Fitting an antibody Fv to an ImmA/IrrE family metallo-endopeptidase

How does an antibody cover a surface where greasy and charged side chains lie side by side? This site on an ImmA/IrrE family metallo-endopeptidase from Phycisphaerae mixes leucines and aromatic rings with glutamates, lysine and arginine. Burying the first group is favorable, while stripping water from the second costs energy unless a polar partner replaces it. All structures and binding outcomes here are computed, not measured.

Target: MKTSYAVRVKRWRRSMSGCAWRTDYESGRSINWIEAPMPRTPISLAIFLHEVGHHAVGFQRYKRRCEEEYHVWLWAIEKMRELGIEPDERVLRRFDLSMRYAVGKALRRGVKNLPESLMQFAPPEAASPEAASPAA

Starting Fv: VH: EVQLVQSGAEVKKPGESLKISCKGSGYISLLDGIGWVRQMPGKGLEWMGIIYFEYDIIRYSPSFQGQVTISADKSITTAYLQWSSLKASDTAMYYCARRIDDGGSPGFHWGQGTLVTVSS VL: DIVMTQTPLSSPVTLGQPASISCRSSQSLVSILGKTRLYWLQQRPGQPPRLLIYEASNRFSGVPDRFSGSGAGTDFTLKISRVEAEDVGVYYCMQGLQFPYTFGGGTKVEIK

Binder residues carry H: or L: for the heavy or light chain, and target residues have no prefix. Numbering is sequential along each chain. Each mutant is compared with the working design, the best so far.

What does L:F99E do in CDR-L3, where phenylalanine lies against G84 and forms a backbone-to-backbone hydrogen bond with R81? Computed binding goes down sharply, and the mutant has no reliable pose. Glutamate could make the same backbone bond, so the likelier costs are lost packing and a charge introduced near E82.

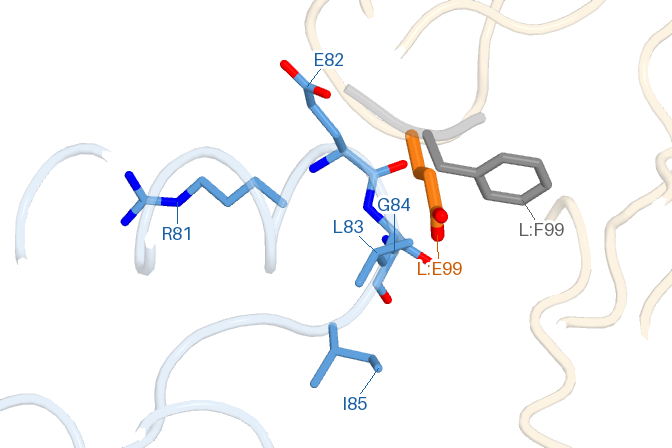
L:F99E laid onto the working design's pose near R81, E82 and G84, with the old side chain gray, the new one orange and target residues blue. The close-ups each come from a single predicted structure, whose polar contacts are dashed; the description keeps to bonds found in a majority of the models.

In CDR-H1, H:L31 rests against Y5 and W75. How does H:L31F fare? The modelled interface deteriorates. The ring's placement is uncertain, so contacts cannot explain why it is disfavored in this particular sequence.

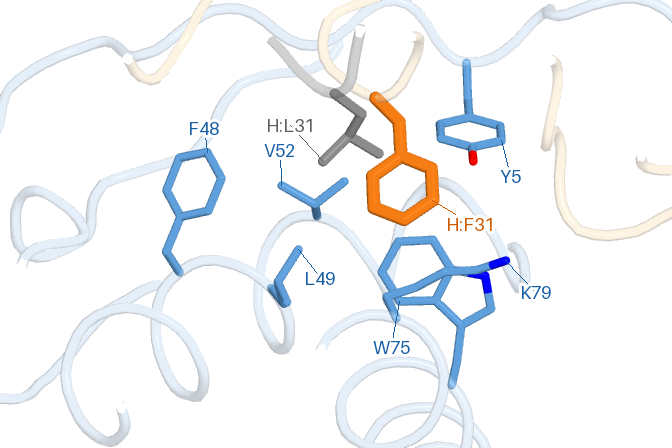
H:L31F with Y5, F48, L49, V52, W75 and K79.

What follows from H:Y27F, which removes the hydroxyl from a CDR-H1 tyrosine that grazes M1, K2 and A6? Computed binding goes down, leaving no dependable structure. At this probably exposed edge, the hydroxyl may help keep the ring solvated.

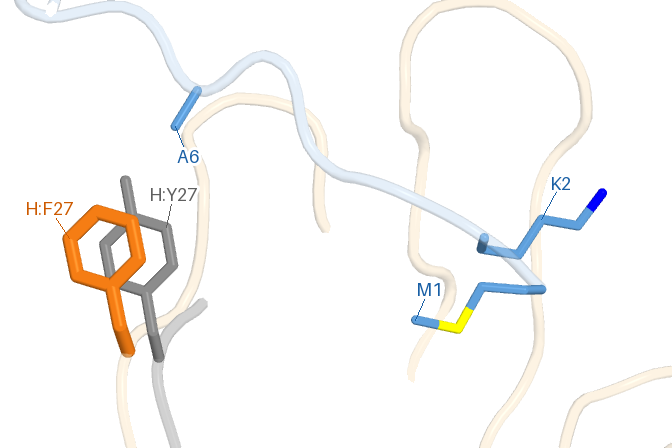
H:Y27F beside M1, K2 and A6.

H:D101 in CDR-H3 hydrogen-bonds to Y5 and forms a salt bridge with K79, close to the like charge of E82. What does H:D101E change? The modelled interface deteriorates, and the new contacts are unresolved. The charge is the same, but an extra methylene may carry it away from its partners or toward E82.

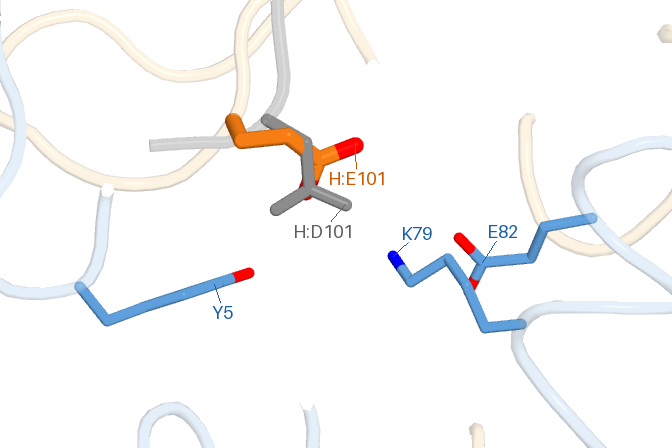
H:D101E laid onto the working design's pose, with Y5, K79 and E82.

How does the site respond to H:P106K, which puts a positive charge where a CDR-H3 proline brushes E82? There is a large drop in computed binding, with no trustworthy pose. H:R99 and L:R37 already pair with E82, so a third cation may bring mostly repulsion and a desolvation cost.

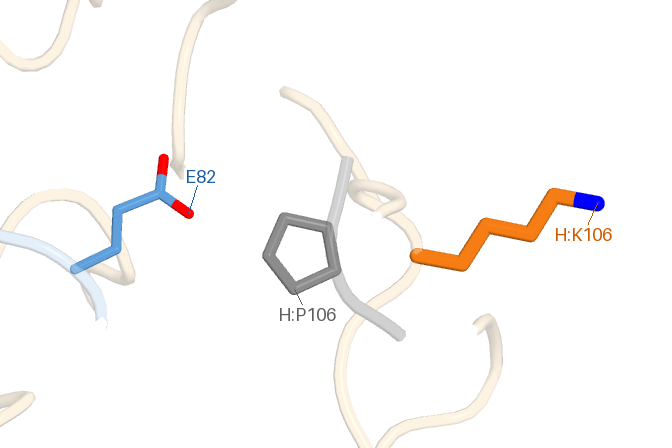
H:P106K laid onto the working design's pose near E82.

What happens with L:F99N, a neutral polar replacement for the phenylalanine that meets G84 and the R81 backbone? Computed binding goes down, though the penalty is milder than with glutamate. The pose is uncertain, but the two mutants together suggest that losing the ring is costly and a negative charge adds to the cost.

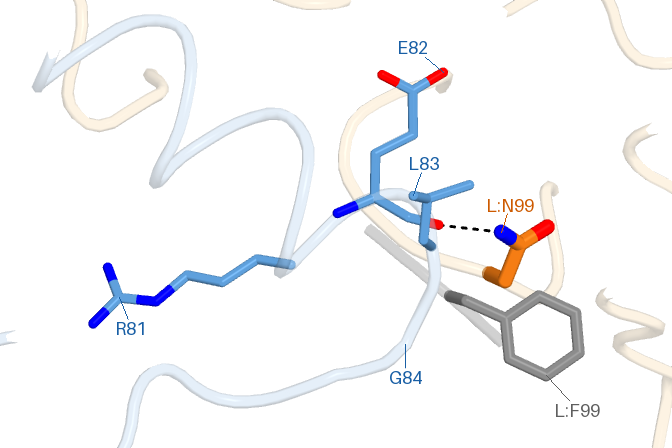
L:F99N with R81, E82, L83 and G84.

H:D102 in CDR-H3 makes only glancing contact with M1, T3, S4 and Y5. What comes of H:D102F? The modelled interface deteriorates badly, and the Fv cannot be placed with confidence. A small, charged residue may suit this largely polar stretch better than a ring does.

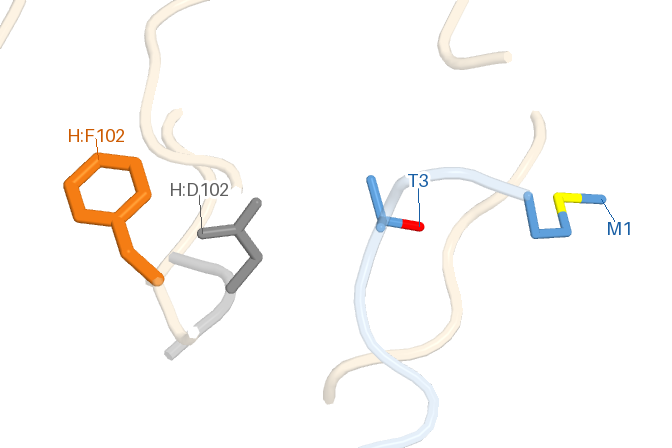
H:D102F near M1 and T3.

What is the effect of L:L33M, at a CDR-L1 leucine nestled against V57 and W75? Computed binding falls, and no clear pose emerges. Both side chains are hydrophobic, but flexible methionine may pay more to hold one shape. The starting Fv remains the working design.

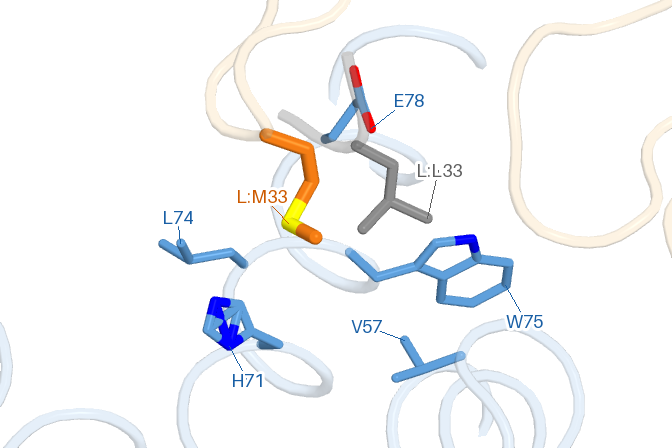
L:L33M with V57, H71, L74, W75 and E78.

In CDR-H2, H:Y52 leans on L83. Where does H:Y52F lead? Computed binding goes up, and the mutation joins the working design. The ring still meets L83, while H:D101 loses its hydrogen bond to Y5. These contacts do not explain the gain, although shedding a hydroxyl beside a leucine plausibly makes burial cheaper.

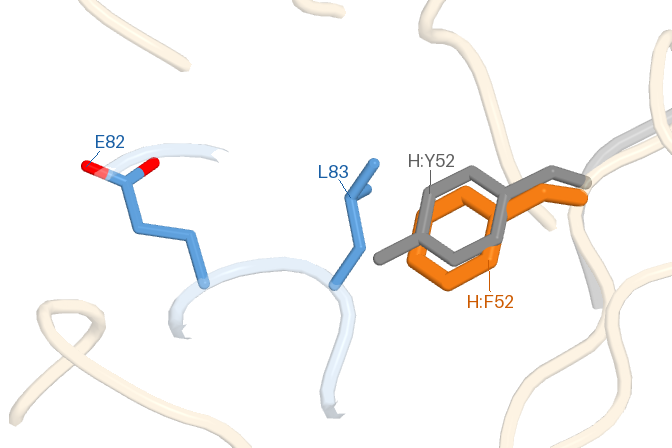
H:Y52F beside E82 and L83.

H:D102 now sits against S4 and Y5. What does H:D102W do here? Computed binding goes down steeply, with no settled pose to inspect. Two aromatic replacements have now fared poorly, suggesting that the loop needs aspartate's charge or lacks room for a ring.

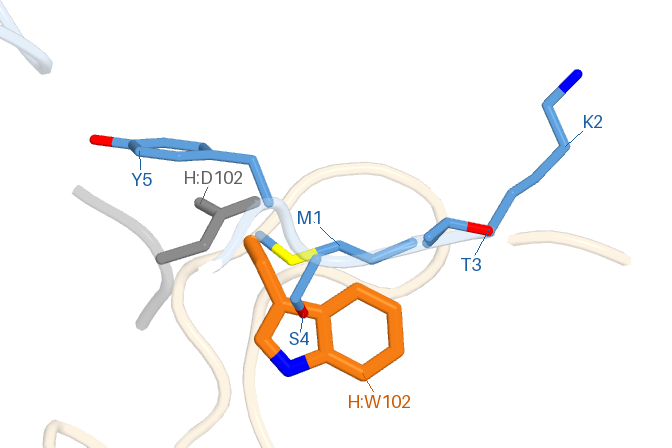
H:D102W laid onto the working design's pose, with target residues M1 through Y5.

What about L:Y101L, at a CDR-L3 tyrosine that hydrogen-bonds to the backbone of E82? The modelled interface deteriorates severely. No reliable geometry is available, but leucine is shorter and has no hydroxyl, so loss of that bond is a likely cause.

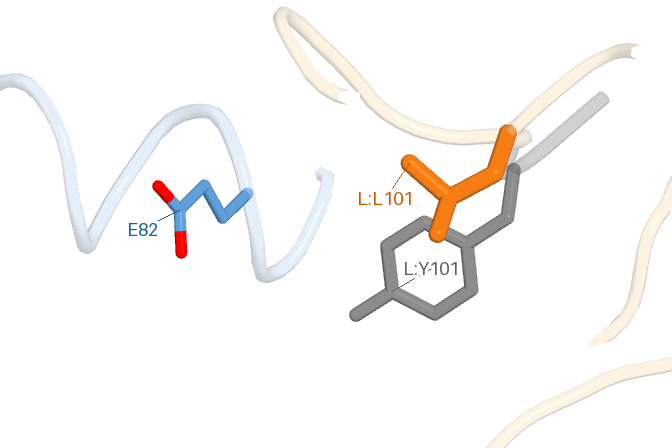
L:Y101L near E82.

With H:Y52F in place, H:L31 only skims F48, L49, W75 and K79. How does H:L31F fare in this setting? The modelled interface improves, and the mutation is kept. The pose shifts, and the ring packs among Y5, L49, W75, K79 and L83. Elsewhere, H:I57 reaches L83, L:L33 reaches L74 and L:S31 hydrogen-bonds to E78, while H:R99 and L:R37 no longer lie close to the like charge of K79. Only H:Y52F separates this mutant from the earlier H:L31F, so the effect depends on the background. Perhaps removing that hydroxyl lets both rings settle around L83.

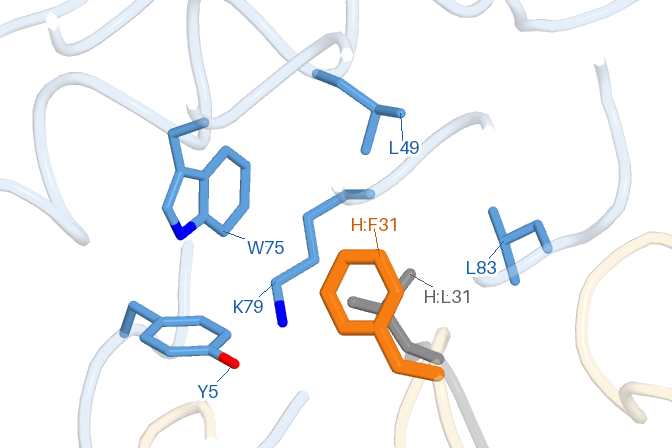
H:L31F with the previous binder laid onto the new pose, among Y5, L49, W75, K79 and L83.

H:P106 now has no consistent contact with the target. What results from H:P106L? Computed binding rises, and this becomes the working design. Leucine packs against E82, and H:S29 meets S4. H:R99 trades its salt bridge with E82 for a hydrogen bond to that residue's backbone, and L:R37 is again near K79. Leucine probably adds contact without the extra charge that lysine brings, although a change in loop shape may also contribute.

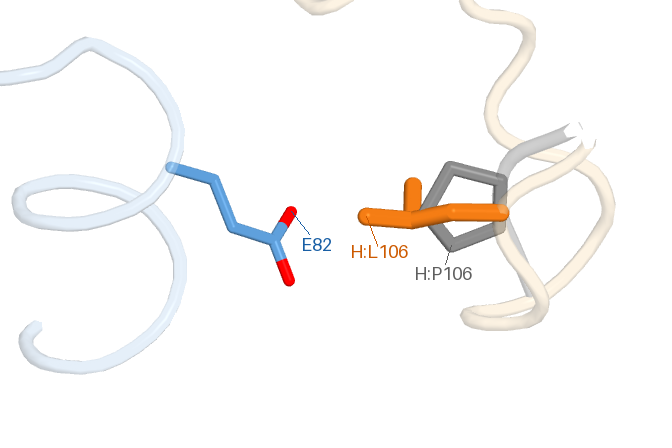
H:P106L beside E82.

What happens with H:Y55F, at a CDR-H2 tyrosine now resting on P39? The modelled interface improves, and the mutation is carried forward. Phenylalanine keeps P39 and adds L45, F48 and L83. H:L30 gains contact with Y5 and V52, while H:S29 leaves S4. Without a hydroxyl to solvate, the ring can probably sit deeper in this nonpolar patch.

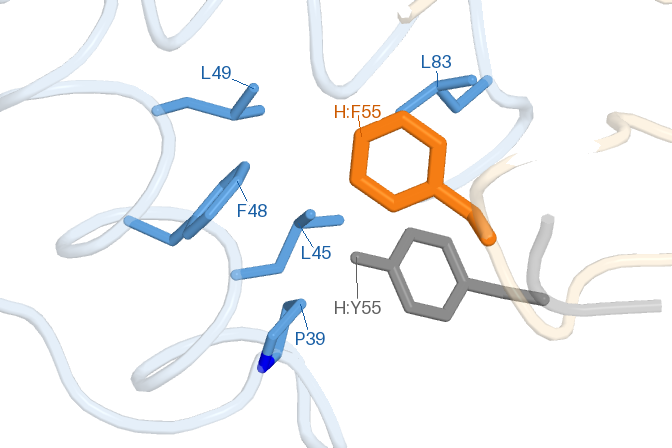
H:Y55F among P39, L45, F48, L49 and L83.

The best design is H:L31F + H:Y52F + H:Y55F + H:P106L. Its computed binding is far above that of the starting Fv, and its interface is predicted with confidence.

Final Fv: VH: EVQLVQSGAEVKKPGESLKISCKGSGYISLFDGIGWVRQMPGKGLEWMGIIFFEFDIIRYSPSFQGQVTISADKSITTAYLQWSSLKASDTAMYYCARRIDDGGSLGFHWGQGTLVTVSS VL: DIVMTQTPLSSPVTLGQPASISCRSSQSLVSILGKTRLYWLQQRPGQPPRLLIYEASNRFSGVPDRFSGSGAGTDFTLKISRVEAEDVGVYYCMQGLQFPYTFGGGTKVEIK

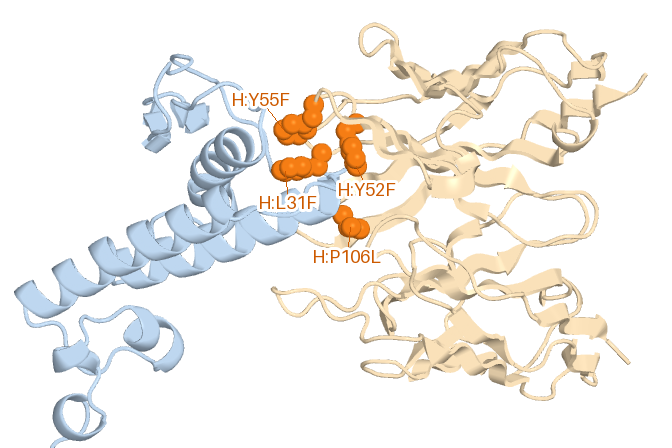
The final complex, with the target pale blue, the binder pale orange and side chains that differ from the start as orange spheres.

The predictions favor a hydrophobic cluster over L45, F48, L49, W75 and L83. Phenylalanines at H:31, H:52 and H:55 all touch L83, flanked by H:L30 and H:I57, and the ring at H:31 helps only in the mutant that also has H:F52. They also favor leucine at L:33 against L74 and W75, phenylalanine at L:99 against G84, and leucine at H:106 beside E82.

Around this packing, the favored design gives polar groups well-placed partners: the short H:D101 for Y5 and K79, L:Y101 for the E82 backbone, and L:R37, which no mutant tests, for E78 and E82. The predictions argue against aromatic rings at H:102, polar replacements at L:99, methionine at L:33 and lysine at H:106. They favor removing tyrosine hydroxyls at the nonpolar patch, but keeping the one on H:Y27 at the rim.